# Tuning a minibinder against an Asticcacaulis DUF2987 protein

The target is a DUF2987 domain-containing protein from Asticcacaulis, possibly just one domain of it: MTFAKAAAAALPLVLMASTALAETKNIAAEKLFPFLETYYGIPANQRDQFSIAYFYQFDSLDKKRVSLVLKGPSGDKPLSIAASGRVSPLPTAADLKAKREIAFTAPKDGKMGIDIQLIPNLAPDVSMDAVPLAMAVKQARDGAKKAAGLFSLAVPDYKAVCFEGAKSGTLATKSGKILTLKLQTSGKAPAPCFFPADAADATRITLDRTPTAMFIVPKQK

The starting design is an 89-residue minibinder: MDEEKKKLWELLKFLVKILYDLLEKSGKDKDFVEKLYAAVENGDEEEVYNVLSDYFQDFLFDDDFDDESTKIVQLLFQAVYYLSKIFKN

This is the structural model for those sequences.
């Protein structure tokens, strides 16, 4: 005697996916933020136009199952992970000097990576002074090369600021020229990018819209 | 092949060989390094990234991972990200 309906009723056992398991470990802050201590070691006037940023990327993971909590004698301080993966605030130089640990929680079997980005400090706008952007590229390039030492080939040759989320833009020069910004892929889409080497006398960047992010990047090949 | 890409790829091979020796001497997990070495020897950029991404959490959670090996793993991640940012397409 056979019943086709038994298969539909017999299999609805909901099994918790093994990927739902998470593990917590106290990890040195310097291990979770590579080169952050080196960045703080750059003289302040040689890093005042750019900042280091850390994006933790989690493939096929529920981001809400990931947390970072900075441990300290005055209490614990949760660090935020934005939708983009960006961690903020960063541990301070004092936190690193004190060898502070982070309680790091993440699913055990997910793919995970870290993406280190350099960001100009100038606030994103539809119209921006080009001079601090050019300086941000120079400072990032000089700082990164110094930090890598013998392994400088593993460090990007930073050449531009790309304006993610914008579609087009121009630069204006002191001589009165208007140049169209080159496009290069930033994230998932082409973005206008300012290459300081294209115009040493650039004064102003104008975009079709306010960028959602700005990144100091190498020239794409 | 682009000269810069070739130099970066040779740096990857060098770093992986150093890491292999360090982990072998310390008796640590060699499966990761063997997969990584094979991917680098095959020139398989995507597989190098996948192997590193799968290993990253184990790397973070390993209390016995010495400072020298830690620096090499961090440089490998940076080099692979650099390779992907410059030579996409």
């Amino acid at each position: 005697m056979t019943f086709a309906k038994a298969a539909a009723a017999a299999l609805p056992l909901v099994l918790m996916a093994s990927t739902a398991l998470a593990e917590t470990k106290n990890i040195a802050a310097e291990k979770l933020f590579p080169f952050l201590e080196t960045y703080y070691g750059i003289p302040a006037n040689q890093r005042d136009q750019f900042s280091i940023a850390y994006f933790y990327q989690f493939d096929s993971l529920d981001k809400k199952r990931v947390s970072l909590v900075l441990k300290g004698p005055s209490g614990d301080k949760p660090l935020s992970i934005a939708a983009s993966g960006r961690v903020s605030p960063l541990p301070t130089a004092a936190d690193l000097k004190a060898k502070r640990e982070i309680a790091f929680t993440a699913p055990k079997d997910g793919k995970m990576g870290i993406d280190i980005q350099l960001i100009p400090n100038l606030a994103p706008d539809v119209s921006m002074d080009a001079v601090p952007l050019a300086m941000a590229v120079k400072q990032a390039r000089d700082g990164a090369k110094k930090a890598a030492g013998l392994f400088s080939l593993a460090v990007p040759d930073y050449k531009a600021v790309c304006f993610e989320g914008a579609k087009s833009g121009t630069l204006a020069t002191k001589s009165g020229k208007i140049l169209t910004l080159k496009l290069q892929t930033s994230g998932k889409a082409p973005a206008p990018c300012f290459f300081p080497a294209d115009a040493a006398d650039a004064t102003r960047i104008t975009l079709d819209r306010t960028p959602t992010a700005m990144f100091i990047v190498p020239k794409q090949k | 092949m682009d000269e810069e890409k070739k130099k970066l790829w040779e740096l990857l091979k060098f770093l992986v060989k150093i890491l292999y020796d360090l982990l072998e001497k310390s008796g640590k997990d060699k499966d990761f390094v063997e997969k990584l070495y094979a991917a680098v020897e095959n020139g398989d950029e995507e597989e190098v990234y996948n192997v590193l991404s799968d290993y990253f959490q184990d790397f973070l959670f390993d209390d016995d991972f010495d400072d020298e090996s830690t620096k090499i793993v961090q440089l490998l991640f940076q080099a692979v990200y650099y390779l992907s940012k410059i030579f996409k397409n």

The site on the target includes strand residues such as Lys25, Phe104, Ile114 and Ile116, the loop around Met112, and helical residues Lys31, Leu32 and Phe151. Pro218 and Lys221 lie at the target's C-terminal end. The binder meets this surface mainly with its third and fourth helices, with some help from the first. All structures and binding effects here are computed, and however believable they look, none has been measured.

Trial 1. Q57L changes a glutamine in the binder's third helix that hydrogen-bonds to the backbone of target Pro107 and rests against Met112. Predicted affinity is higher, and this design becomes the current lead. Leucine gives up the hydrogen bond but keeps Met112 and adds target Phe104, Ala106 and Gly110. That patch is largely nonpolar, so it probably suits a hydrocarbon side chain better than an amide.

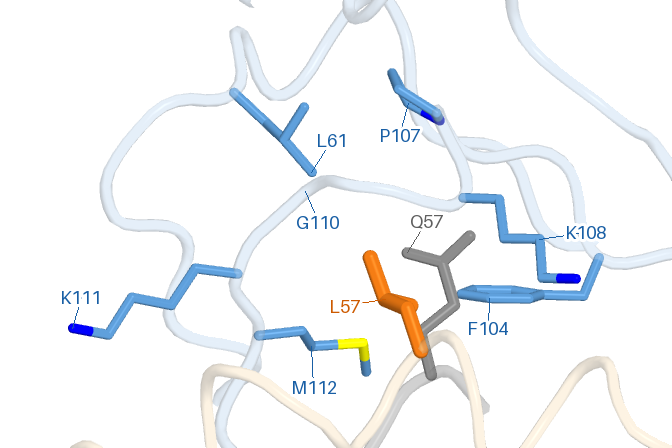
Q57L among target residues including Phe104, Pro107 and Met112, with the old side chain gray, the new one orange and the target's residues blue. Each close-up shows one of several predicted models, with close polar atoms joined by dashes; only those that persist from model to model count as bonds in the text.

Trial 2. In the fourth helix, binder Ile86 packs against target Pro218 and Lys221 and shares a backbone hydrogen bond with the latter. The swap I86E underperforms the current lead in silico and is dropped. Glutamate finds no lasting partner, even with a lysine on offer. The likely cost is losing the nonpolar packing that holds the target's tail.

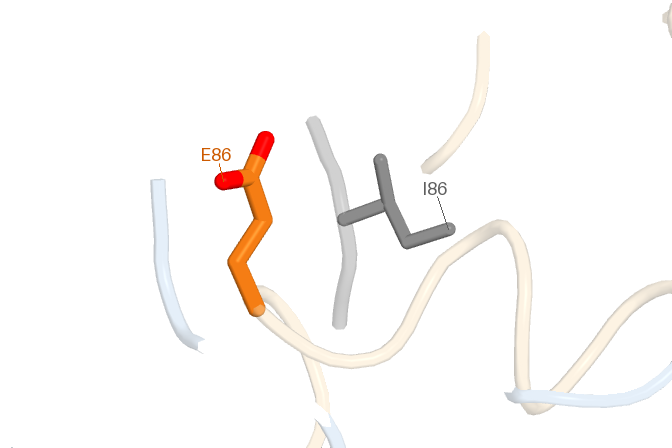
I86E, with the old binder laid onto the new pose and no target residue near enough to draw.

Trial 3. L11V and F61I come together. Binder Leu11, in the first helix, touches target Leu153 and Ala154. Phe61, in the third, lies across target Glu23, Thr24, Lys25, Phe104, Ala106 and Lys108, with a backbone hydrogen bond to Lys25. The pair is predicted to bind more weakly and is discarded. Val11 keeps the same partners, but Ile61 reaches only Lys25 and Ile27, and the pose shifts. Losing the broad ring is a plausible cause, though neither swap is tested alone.

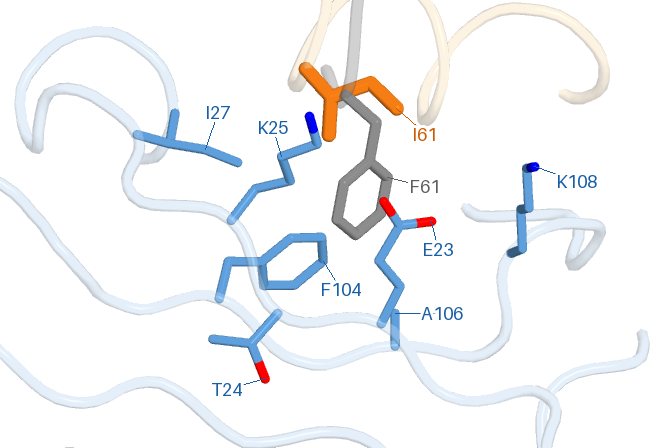
F61I with target residues including Lys25, Ile27, Phe104 and Ala106.

Trial 4. F87Y adds a hydroxyl to a ring near the binder's C-terminus that leans on target Lys221. Predicted affinity is essentially unchanged, so the current lead keeps phenylalanine. Tyrosine leans on the same lysine, suggesting that the ring makes the contact and the hydroxyl adds little.

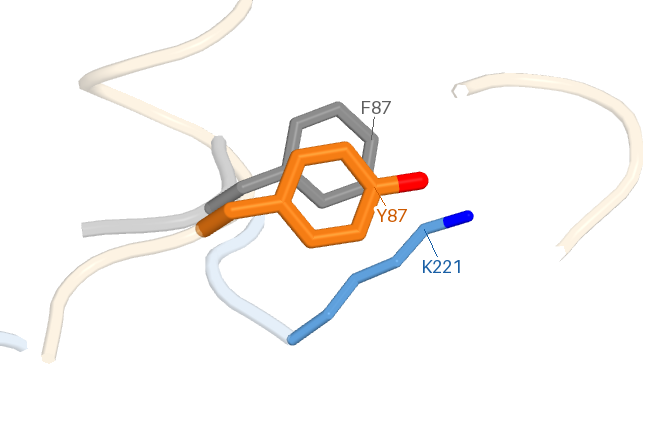
F87Y beside target Lys221.

Trial 5. F56Y adds a hydroxyl in the third helix, where binder Phe56 packs against target Met112 and Ile114. This design outperforms the current lead by a wide margin in silico and replaces it. Tyrosine has the same partners, so its own contacts do not explain the gain. Elsewhere, binder Phe77 now meets target Ile114 and binder Gln78 hydrogen-bonds to the backbone of Ile116, while the salt bridges to Lys221 disappear. Tyrosine may help seat the fourth helix along this target strand.

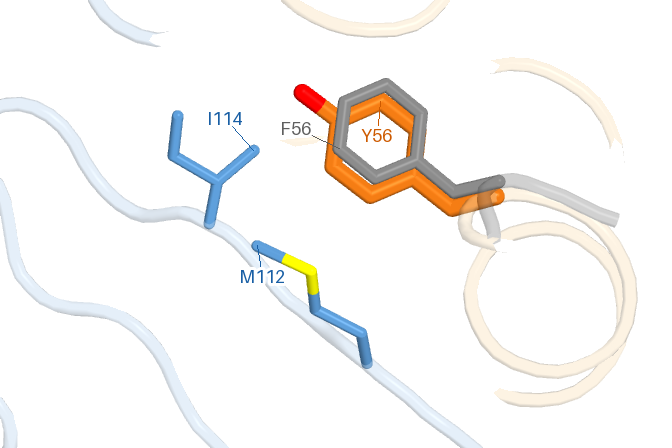
F56Y with target Met112 and Ile114.

Trial 6. S26Q changes a first-helix serine with no steady hold on the target, while D54A removes a third-helix aspartate that forms a salt bridge with target Lys111. The result is predicted to bind more tightly, and both swaps enter the current lead. Gln26 makes no steady contact either, and Ala54 only grazes Gly110 and Lys111. Binder Asp2 and Glu4 regain their salt bridges with target Lys221. The Lys111 bridge appears dispensable, but the credit cannot be assigned to either swap.

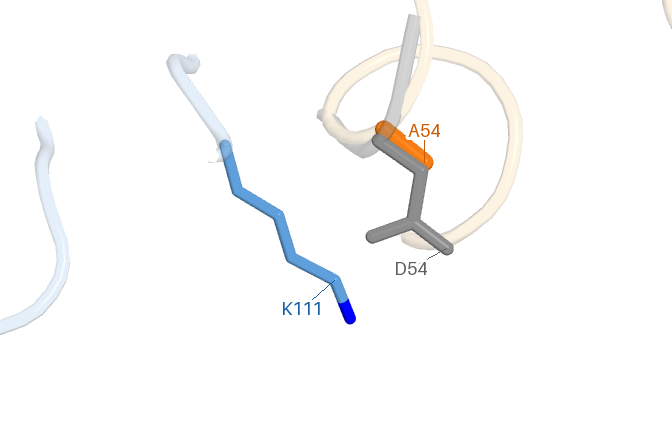
D54A next to target Lys111.

Trial 7. Binder Phe65, in the loop between the third and fourth helices, has no stable contact with the target. With F65L, predicted affinity is lower, and the phenylalanine stays. Leucine also stays clear of the target, but binder Phe61 loses target Ala106 and binder Leu75 loses Phe35. The larger ring may support the binder's own shape.

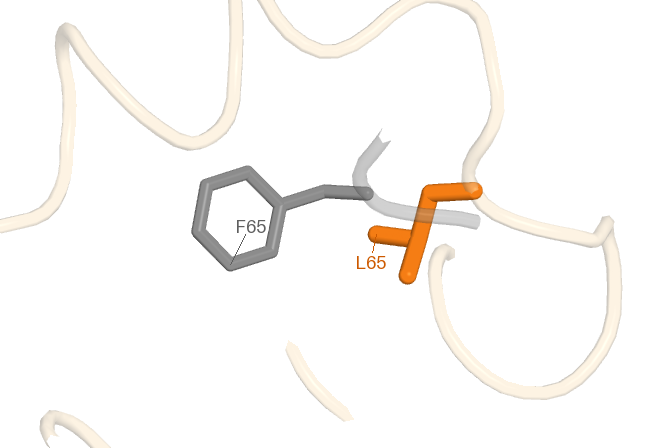
F65L, with no target residue close enough to show.

Trial 8. K17S in the first helix and V73L in the fourth change two binder residues that do not regularly touch the target. Together they underperform in silico, and neither is kept. The new side chains make no steady contact, and binder Phe59 loses its backbone hydrogen bond to target Lys31. Contacts say little about why. Serine is a poorer helix former and leucine is bulkier than valine, so either could disturb the fold.

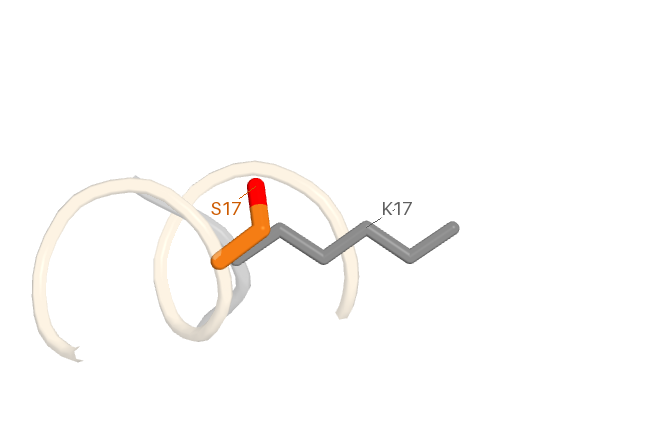
K17S, with no target residue within drawing range.

Trial 9. S53D places a charge in the third helix, where binder Ser53 makes a backbone-to-backbone hydrogen bond with target Met112. The design is predicted to bind far more weakly and is set aside. The bond survives, but binder Phe77 loses target Gly113 and Ile114, and binder Leu57 loses Ala106. Where backbones come this close, a larger, charged side chain is probably hard to accommodate.

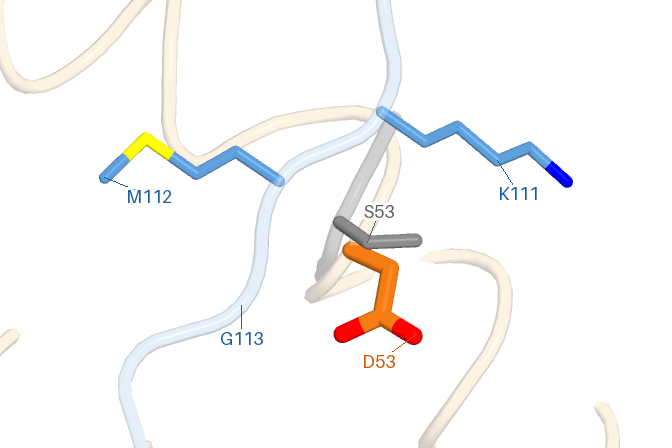
S53D with target Lys111, Met112 and Gly113.

Trial 10. Binder Gln74, in the fourth helix, hydrogen-bonds to the backbone of target Lys31 and packs against Pro34. After Q74K, predicted affinity is much lower, so glutamine remains. Lysine merely brushes Glu30, Lys31 and Phe35, and the pose shifts. The neutral amide seems to provide an anchor that a longer, positively charged side chain does not reproduce.

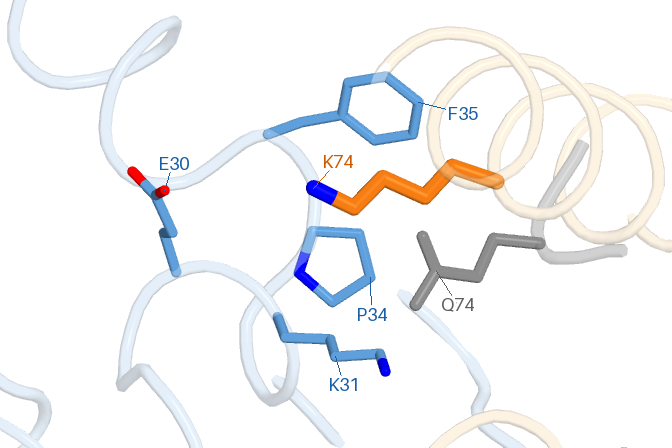
Q74K among target Glu30, Lys31, Pro34 and Phe35.

Trial 11. Y49D and L52F both alter the third helix. Binder Tyr49 lightly touches target Gln57 and Gly113, and binder Leu52 just reaches target Met112. The combination underperforms badly in silico and goes no further. Neither replacement holds a target contact, and binder Gln78 loses both its hydrogen bond and its packing with target Ile116. The new charge or the added bulk could be unsettling the helices, but this trial cannot tell them apart.

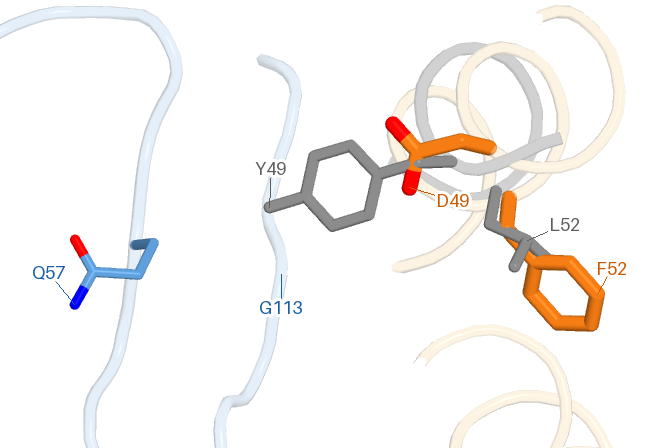
Y49D and L52F with target Gln57 and Gly113.

Trial 12. T70D introduces an acid in the fourth helix, where binder Thr70 rests against target Lys31. Predicted affinity is far lower, and the current lead stands. Aspartate does form a salt bridge with Lys31, but binder Phe77 loses target Ile114 and binder Gln78 loses its hydrogen bond to Ile116. The new ion pair may come at the expense of the fit farther along the helix.

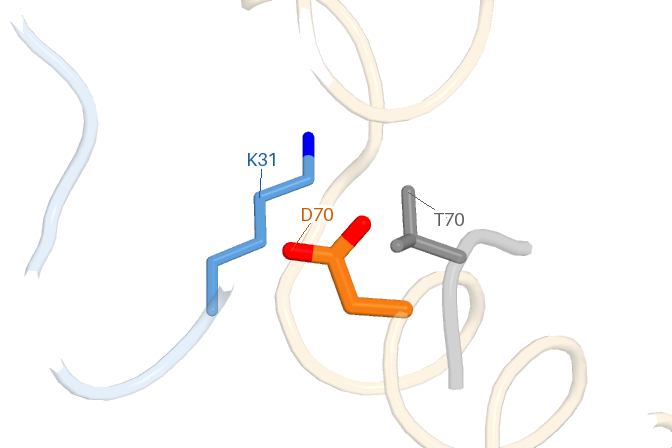
T70D beside target Lys31.

Trial 13. Y56F takes the hydroxyl back off binder Tyr56, which packs against target Met112 and Ile114. The design is predicted to bind much more weakly, so tyrosine is retained. Phenylalanine keeps both partners and adds Gly113, while binder Leu60 loses target Lys31 and Met112. Together with trial 5, this shows a strong computed preference for the hydroxyl, although no hydrogen bond from it to the target accounts for the effect.

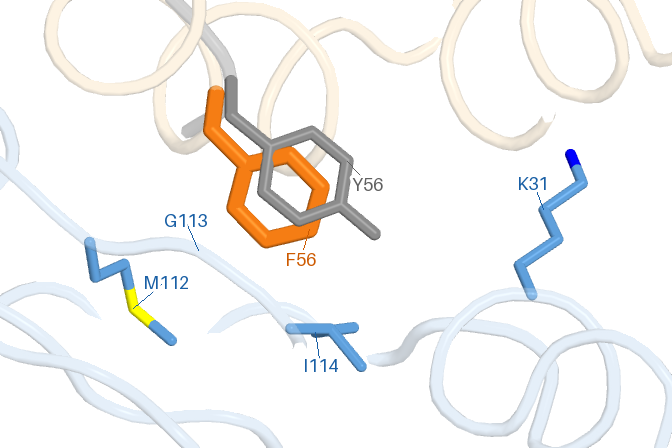
Y56F with target Lys31, Met112, Gly113 and Ile114.

Trial 14. S84R lengthens a fourth-helix residue of the binder that has no steady target partner. In silico it performs about as well as the current lead, which is kept. Arginine finds no partner either. Some contacts come and go elsewhere, but this position seems to have little say in the interface.

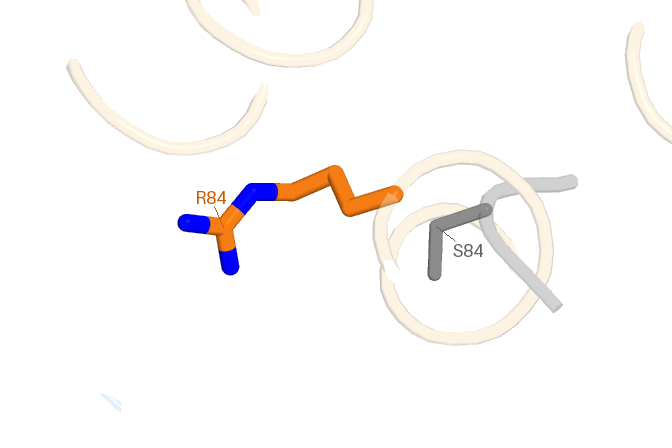
S84R, with no target residue near enough to appear.

Trial 15. L60V shortens a third-helix residue of the binder that nestles among target Lys31, Leu32 and Met112. Predicted affinity is sharply lower, and the swap is dropped. Valine keeps Leu32 and picks up Ile27, but no longer touches Lys31 or Met112. It is probably too short to span this gap, and its branching near the backbone is less favorable in a helix.

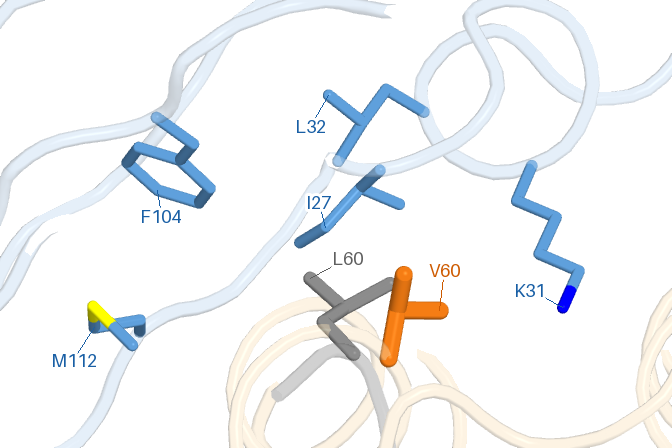
L60V among target Ile27, Lys31, Leu32, Phe104 and Met112.

Trial 16. A54Q and Q78Y arrive together. Binder Ala54 skims target Gly110 and Lys111, while Gln78 packs against target Ile116 and hydrogen-bonds to its backbone. The pair underperforms by a large margin in silico and is not carried forward. Gln54 packs against Lys111. Tyr78 touches target Phe35, Ile116, Ala154, Val155 and Pro156 and hydrogen-bonds to Tyr158, but the bond to the Ile116 backbone is gone. That loss may outweigh the broader contact, though Gln54 could share the blame.

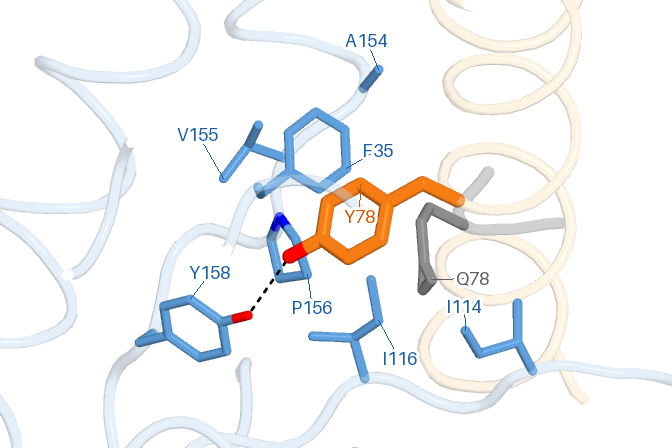
Q78Y with target residues including Phe35, Ile116, Pro156 and Tyr158.

The best design overall comes from trial 6 and carries S26Q, D54A, F56Y and Q57L. It far outperforms the start in silico, and its interface is predicted with confidence: MDEEKKKLWELLKFLVKILYDLLEKQGKDKDFVEKLYAAVENGDEEEVYNVLSAYYLDFLFDDDFDDESTKIVQLLFQAVYYLSKIFKN

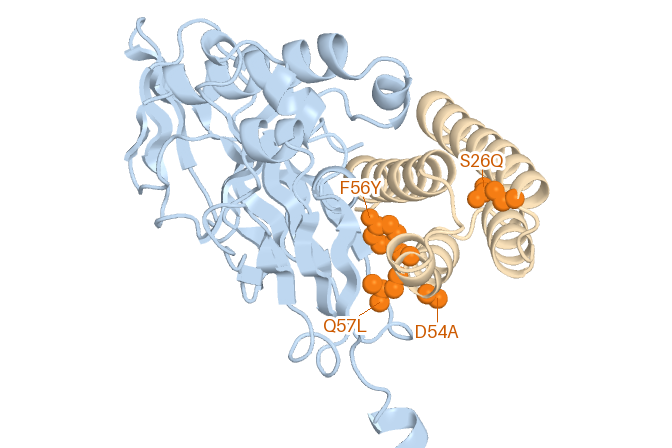
The whole final complex, with the target pale blue, the binder pale orange and the side chains that differ from the start shown as orange spheres.

## What this target wants from a binder

The predictions favor a third helix with well-fitted nonpolar and aromatic side chains. That means tyrosine rather than phenylalanine at binder position 56, against target Met112 and Ile114, and leucine at 57, against Phe104 and Ala106. Position 60 needs leucine's reach between target Lys31, Leu32 and Met112. A broad ring at 61 looks useful, though the evidence comes from a paired swap. Small, neutral Ser53 suits the close approach to the target backbone.

On the fourth helix, the models favor neutral polar groups that bond to the target's backbone: Gln74 to Lys31 and, less certainly, Gln78 to Ile116. Binder Phe77 packs on target Ile114, a contact missing from several designs with much lower predicted affinity. Nonpolar Ile86 holds the target's tail, while position 87 accepts either phenylalanine or tyrosine and position 84 tolerates arginine.

The predictions argue against adding charge simply because the site is rich in lysine. Acids at binder positions 53, 70 and 86 all lower predicted affinity, even when a salt bridge forms, and so does lysine at 74. They also discourage shrinking Leu60 or assuming that a residue off the interface, such as Phe65, is free to change.